# Editing a minibinder against a Bradyrhizobium invasion associated locus B family protein

The surface covered by this 65-residue minibinder was a set of strands and flanking loops, with arginines lying among hydrophobic side chains, on an invasion associated locus B family protein from Bradyrhizobium. Every structure and binding outcome here came from computation rather than experiment.

Target sequence: MLLTATVDAQDRKALDEKLQLRPPPVHLPESIHYSTWRKVCFKGSDGATLCRTTSTGTDVAGVVVVRVDLIERADAPLARLQLFVPQGLSVQAGVKVSVDQGAPTIVPYTFCLTNICIAAASITPSAVKEMEPGQTLRIEQTDFDSSPVTINIPLGQFAAAHNGPPAASYDFNLDTE

Starting binder: KKIVPVPYSDEGMEAFIDAMDFAYHFNLPVRLGLNDSDGDYDYFLEVEFDDEDLAEDLAAFLRKR

Predicted starting complex, target first:
Amino acid sequence: MLLTATVDAQDRKALDEKLQLRPPPVHLPESIHYSTWRKVCFKGSDGATLCRTTSTGTDVAGVVVVRVDLIERADAPLARLQLFVPQGLSVQAGVKVSVDQGAPTIVPYTFCLTNICIAAASITPSAVKEMEPGQTLRIEQTDFDSSPVTINIPLGQFAAAHNGPPAASYDFNLDTE
Amino acid sequence: KKIVPVPYSDEGMEAFIDAMDFAYHFNLPVRLGLNDSDGDYDYFLEVEFDDEDLAEDLAAFLRKR
Repeated sequence: MLLTATVDAQDRKALDEKLQLRPPPVHLPESIHYSTWRKVCFKGSDGATLCRTTSTGTDVAGVVVVRVDLIERADAPLARLQLFVPQGLSVQAGVKVSVDQGAPTIVPYTFCLTNICIAAASITPSAVKEMEPGQTLRIEQTDFDSSPVTINIPLGQFAAAHNGPPAASYDFNLDTE
Repeated sequence: KKIVPVPYSDEGMEAFIDAMDFAYHFNLPVRLGLNDSDGDYDYFLEVEFDDEDLAEDLAAFLRKR
């Protein structure tokens, strides 16, 4: 006879605490300084171009708390949205990303490093276009109590950086030129 | 098959990101490696190449950063 044992919600919470399966809540720094949006482009040995449009949030010590990379290849139909977000949150929930009050997109985690995790997804050119009139890119993670942890990145300079010339250009292969 | 390791650090974060972007550009497999020699955890990106010339391109690019 196969028996399935179920633990009700109160018993699960007490068991998790007893086994120390509930990490403490994540504390974001009291203030985050956000860089302007900046585009840099890279030319590969294949002759194709990749551009990365970035904003970075740092704490008062200059440590990166959050970073958003929009990565676009001239010959690709989709862009890559790449996020660097605080460690210590539920990776199973993914990262919710929205522009202002728009519908969120779930971005799955790729790696977690010591202090920061990386999440990435492909997004359409139309999703990129929706960022251009936006005021705020909302980055929402979920802690282990199912409570949101939210970071708001200003978008006011995104359109100018994204549509303008790159601030810098590099070659991926410098030794063969 | 060749593996190019790219270390992560606060000071080397841009090189780590550039390596991820390089791998994305060329559709190269990546994975996260961990080095625990000294009692410190050192993360690094492992970029896998079939093309040794392309592996040298990444290495040269990172040296010029």

The binder's first helix made most of the contacts, helped by two strands and the second helix.

## Phe22Trp

If I had to sum up the prediction for Phe22Trp, it'd be "far worse". In the first helix, Phe22 had rested against the target's Phe172. With tryptophan, no reliable binding arrangement emerged, perhaps because the larger ring did not fit. The starting design remained the running best.

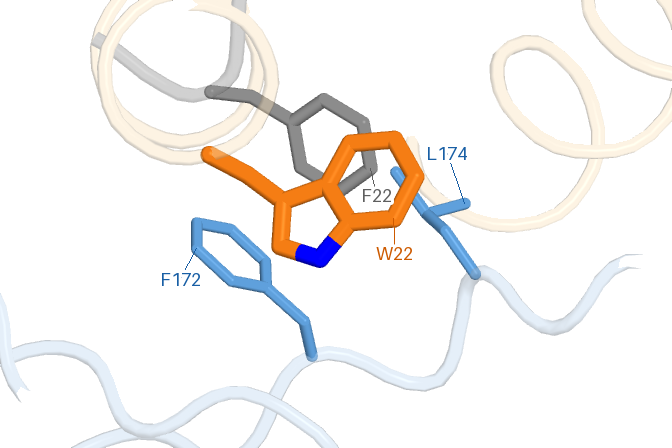
Phe22Trp is shown beside target Phe172 and Leu174, with the old side chain gray, the new one orange and target residues blue. Throughout, dashed lines are the polar contacts of just the one model drawn; the text counts only contacts that most of the models share.

## Phe22His/Asn27Tyr/Asp57Glu

Assessed for binding, Phe22His/Asn27Tyr/Asp57Glu was predicted to hold the target far less strongly than the running best. Besides changing the ring against target Phe172, it replaced a loop residue grazing target Arg73 and a second-helix aspartate hydrogen-bonded to target Ser45. The variant could not be placed with confidence, which left the cause open.

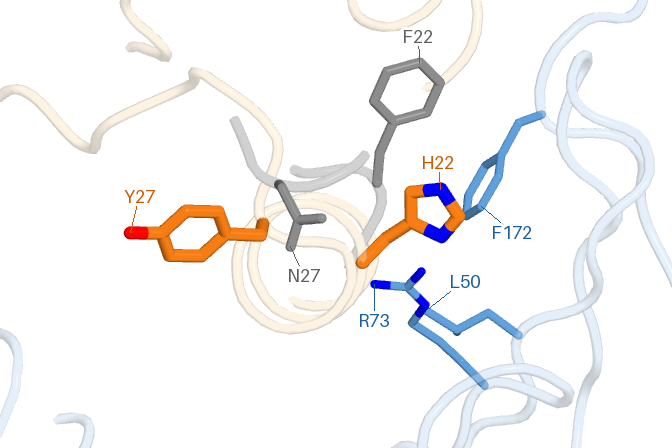
Asn27Tyr and Phe22His are overlaid on the earlier design's pose, near target Leu50, Arg73 and Phe172.

## Ile17Leu/Asp21Ser/Lys64Arg

Under Ile17Leu/Asp21Ser/Lys64Arg, predicted affinity moved sharply downward. Binder Ile17 had lain against target Arg52, Arg67 and Phe84, and binder Lys64 against target Leu174. Serine could not reproduce Asp21's salt bridge to target Arg52, a plausible cost, but there was no dependable complex to inspect.

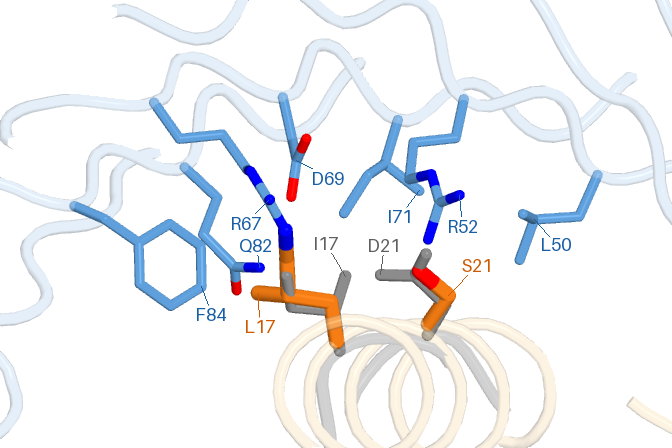
Ile17Leu and Asp21Ser appear with target residues including Arg52, Arg67 and Phe84.

## Asp18Gly/Tyr24Val/Asp57Ala

As a result of Asp18Gly/Tyr24Val/Asp57Ala, computed affinity decreased greatly. The edits removed an acid paired with target Arg52, a ring spanning target Leu50, Ile71, Arg73 and Arg80, and the hydrogen-bond partner of target Ser45. Glycine may also have loosened the helix, though the binder's placement was too uncertain to tell.

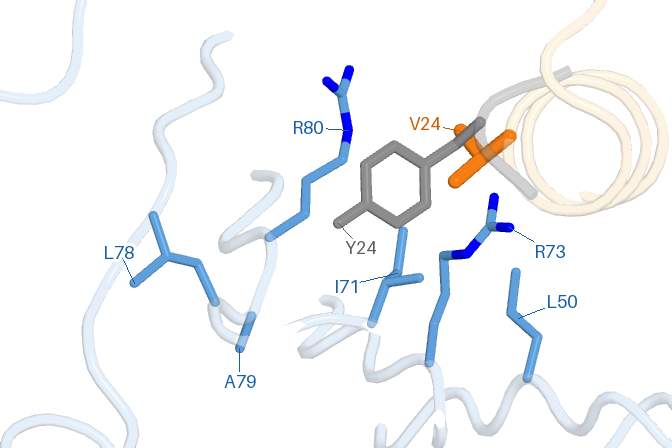
Tyr24Val is shown among target residues including Leu50, Ile71, Arg73 and Arg80.

## Asp10Gln/Asn27Asp/Leu32Phe

Asp10Gln/Asn27Asp/Leu32Phe in the binder strengthened predicted binding. Asp27 turned a glancing contact with target Arg73 into a salt bridge. On the second strand, Phe32 kept leucine's contact with target Phe111 and exchanged target Leu113 for Thr110 and Ile118. Loop position 10, previously without a steady partner, just brushed target Asn115.

The charge pair and broader packing both looked helpful, although neither was tested alone here. This variant became the running best.

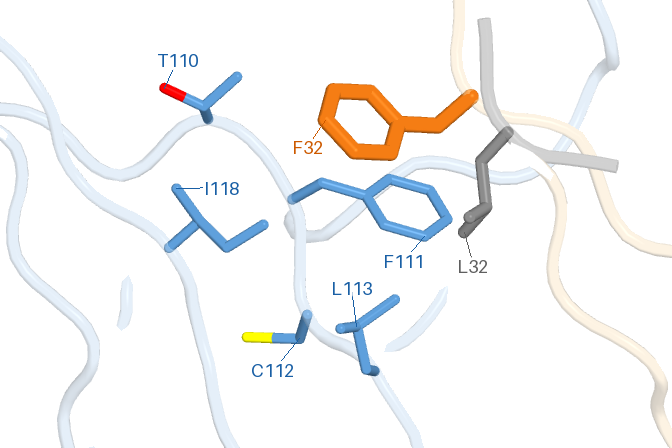
Leu32Phe is shown with target Thr110, Phe111, Cys112, Leu113 and Ile118.

## Ile17Val/Phe26Tyr

Ile17Val/Phe26Tyr made the binder much tighter than the running best, by prediction. The smaller Val17 still touched target Arg52, Arg67 and Phe84. At the end of the first helix, Phe26 had leaned on target Gly44 and Phe172. Tyrosine kept the latter contact and added hydrogen bonds to target Ser45 and Asn173, suggesting that a hydroxyl suited these polar loops.

Elsewhere, binder Gln10 and Arg65 gained hydrogen bonds to the target's Val64 backbone and Tyr170, respectively. Both edits were carried forward, their separate contributions unknown.

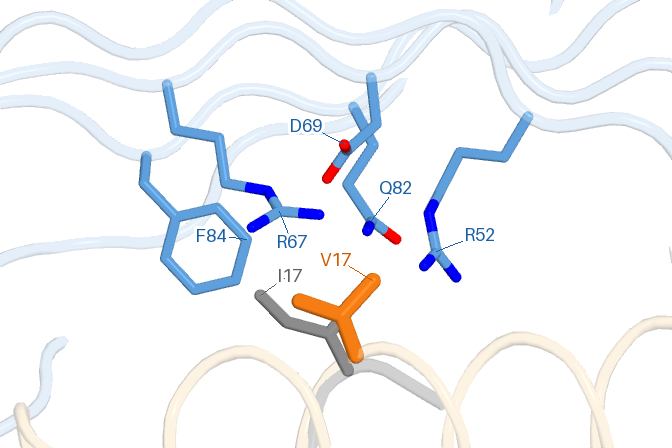
Ile17Val appears with target Arg52, Arg67, Asp69, Gln82 and Phe84.

## Leu34Arg

In a word, the prediction for Leu34Arg was "better". Neither side chain at this second-strand position made lasting contact with the target, so the contacts did not explain the gain. Arg34 joined the running best.

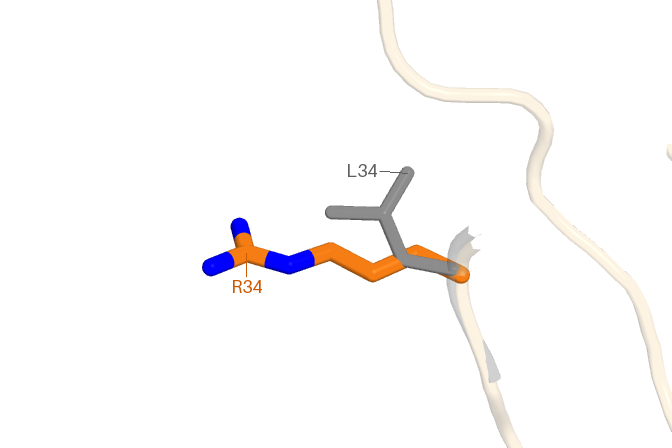
Leu34Arg is shown with no target residue close enough to draw.

## Val17Lys

When binding was assessed for Val17Lys, the variant was predicted to bind far less strongly than the running best. Lysine lost valine's packing against target Arg52 and Phe84 and brought a positive charge close to target Arg67. Binder Glu14 also lost its salt bridge to target Arg52. Repulsion and poorer packing probably both contributed, and valine stayed.

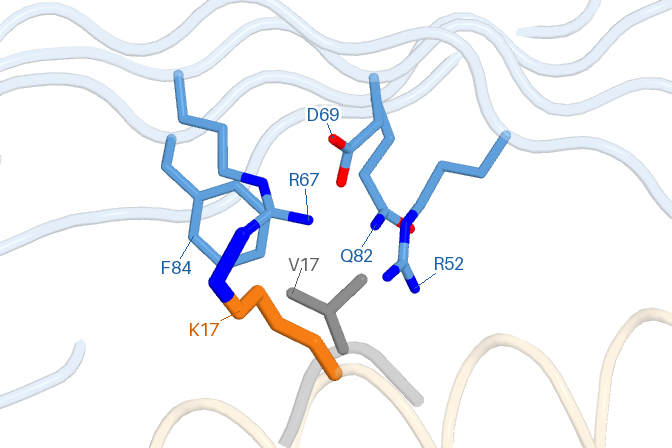
Val17Lys is shown near target residues including Arg52, Arg67 and Phe84.

## Tyr8Leu/Asp18Trp/His25Leu

Under Tyr8Leu/Asp18Trp/His25Leu, modelled affinity moved downward. Loop residue 8 added target Phe111 and Ile118 to its contact with Leu113. In the first helix, Trp18 traded a salt bridge with target Arg52 for packing against Phe42, and Leu25 lost histidine's hydrogen bond to target Asp46. The extra hydrophobic contact apparently did not repay the polar losses, and the edits were dropped.

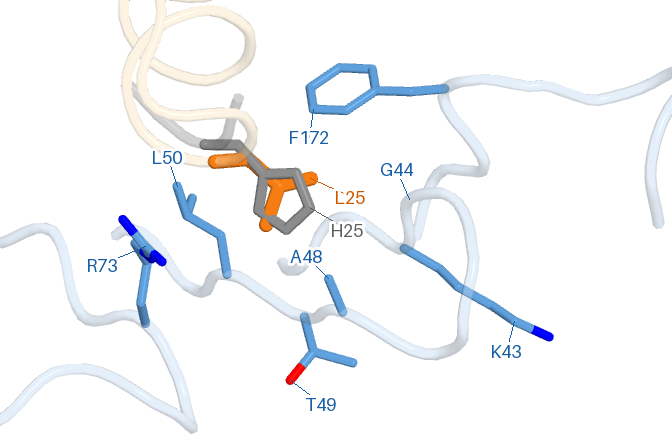
His25Leu appears with target residues including Ala48, Thr49, Leu50 and Phe172.

## Asp57Thr/Phe61Trp

As a result of Asp57Thr/Phe61Trp, expected affinity decreased. In the second helix, Trp61 kept contact with target Phe42 and Phe172 while exchanging Asp171 for Leu174. Thr57 only skimmed the target, and binder positions 57 and 26 both lost their hydrogen bonds to target Asn173. Breaking that small network may have been the cost.

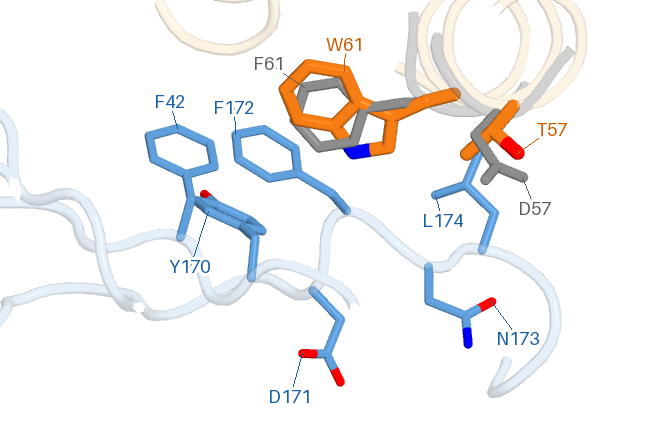
Phe61Trp and Asp57Thr are shown by target Phe42 and the stretch from Tyr170 to Leu174.

## Asp21Phe/Gly33Val/Lys64Phe

Asp21Phe/Gly33Val/Lys64Phe in the binder greatly weakened predicted binding. Phe21 reached additional target residues, including Phe42 and Ile71, but gave up the salt bridge to target Arg52, probably a poor trade beside a positive charge. Val33 lost glycine's faint contact with target Phe111, and Phe64 scarcely reached target Leu174, where lysine had rested.

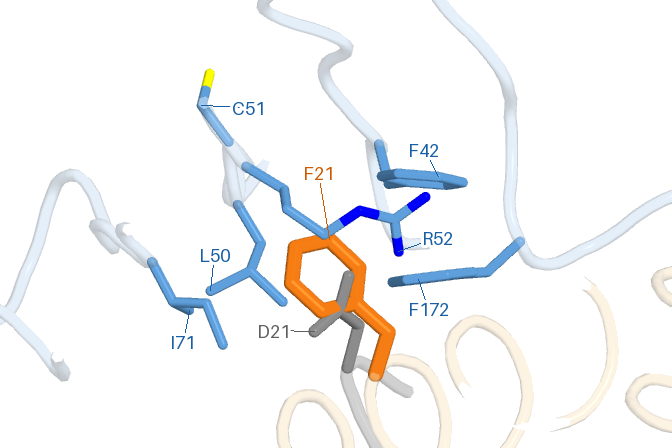
Asp21Phe is shown among target residues including Phe42, Leu50, Arg52 and Ile71.

## Asp27Trp

Asp27Trp likely made the binder looser than the running best, going by the prediction. Tryptophan lay against target Arg73 but could not form aspartate's salt bridge. Because this edit came alone, it supported the idea that charge pairing mattered here. Asp27 stayed.

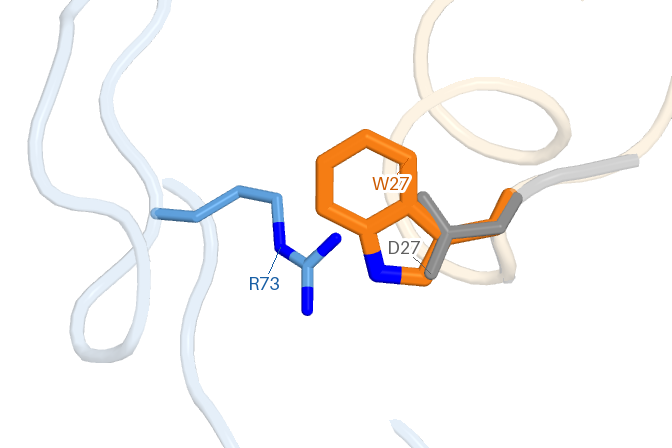
Asp27Trp appears beside target Arg73.

## Tyr43Phe/Lys64Arg/Arg65His

My short verdict on the prediction for Tyr43Phe/Lys64Arg/Arg65His would be "much worse". On the third strand, Phe43 retained target Leu113 and Thr114 but lost Phe111. Arg64 shifted from target Leu174 to Tyr170, while His65 lost the hydrogen bond and packing that arginine had made with that tyrosine. Any of these could have mattered, and none of the edits was kept.

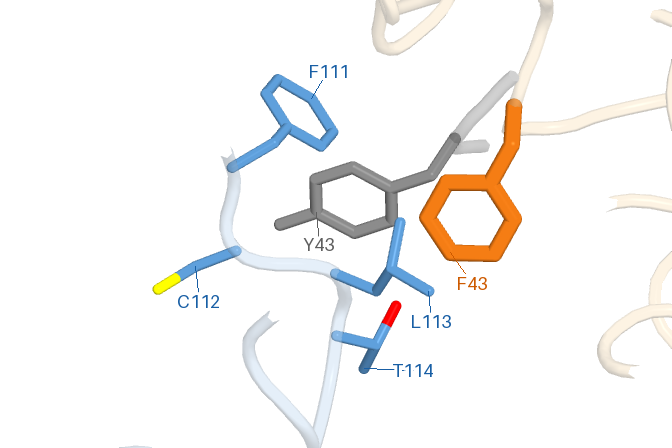
Tyr43Phe is shown with target Phe111, Cys112, Leu113 and Thr114.

## Asp18Glu/Gly33Ala/Lys64Ser

Assessed for binding, Asp18Glu/Gly33Ala/Lys64Ser was predicted to bind more strongly than the running best. Glu18 exchanged the salt bridge to target Arg52 for packing against Phe42, Ala33 still only brushed target Phe111, and Ser64 kept little contact with target Leu174.

Those changes did not readily explain the gain. It may have helped that binder Arg65 no longer sat close to the like-charged target Arg52, or that binder Gln10 and Asp21 gained packing against target Val64 and Phe172, respectively. All three edits were kept.

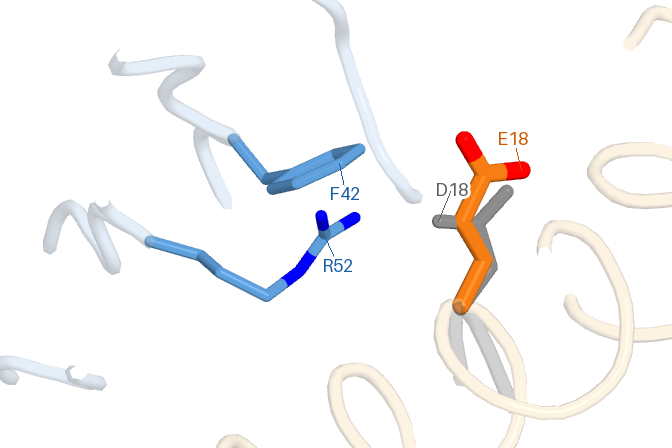
Asp18Glu appears with target Phe42 and Arg52.

## Glu14Ile/Asp21Glu

Under Glu14Ile/Asp21Glu, computed affinity fell steeply. Isoleucine removed the first-helix acid that had bridged target Arg52 and Arg67, while glutamate lengthened the other acid paired with Arg52. No trustworthy bound structure resulted, so lost charge and altered reach remained only possible explanations.

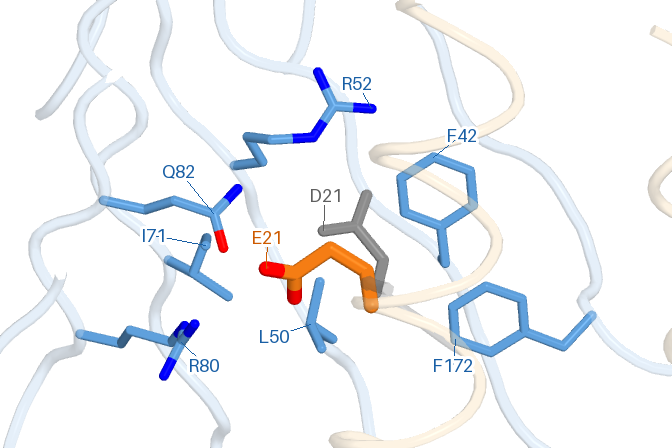
Asp21Glu is overlaid on the earlier design's pose, near target residues including Leu50, Arg52 and Phe172.

## The resulting design and what the target wanted

The overall best was the Asp18Glu/Gly33Ala/Lys64Ser variant, which also carried Asp10Gln/Asn27Asp/Leu32Phe, Ile17Val/Phe26Tyr and Leu34Arg. It was predicted to bind far better than the start, with a confidently modelled interface.

Final binder: KKIVPVPYSQEGMEAFVEAMDFAYHYDLPVRFARNDSDGDYDYFLEVEFDDEDLAEDLAAFLRSR

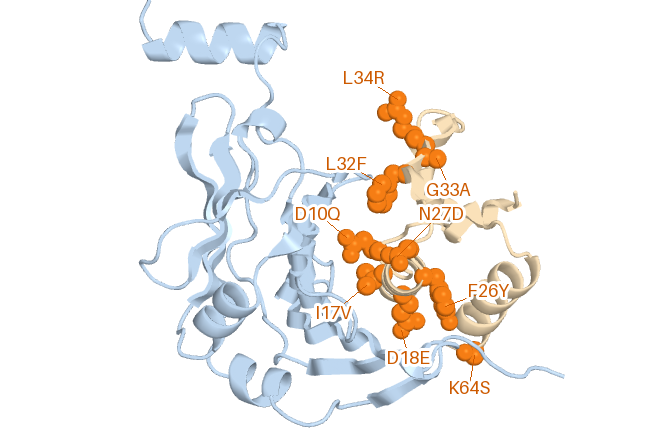
The whole final complex is shown with the target pale blue, the binder pale orange and side chains that differ from the start as orange spheres.

The predictions favored acids facing the target's arginines: binder Glu14 and Asp21 at target Arg52, Glu14 also at Arg67, and binder Asp27 at Arg73. Binder position 17 did best with a compact hydrophobic side chain. The best design also used its Tyr24, Phe32 and Tyr43 against the target's strands, its Phe22 and Phe61 against target Phe172, and its His25, Tyr26 and Asp57 to hydrogen-bond with the target's loops.

The clearest things to avoid, from single edits, were lysine at binder position 17 and tryptophan at 22 or 27. Variants replacing binder Asp21 or Asp57 always fared worse too, though always alongside other edits. Overall, the predictions favored adding packing while preserving these charge pairs and hydrogen bonds.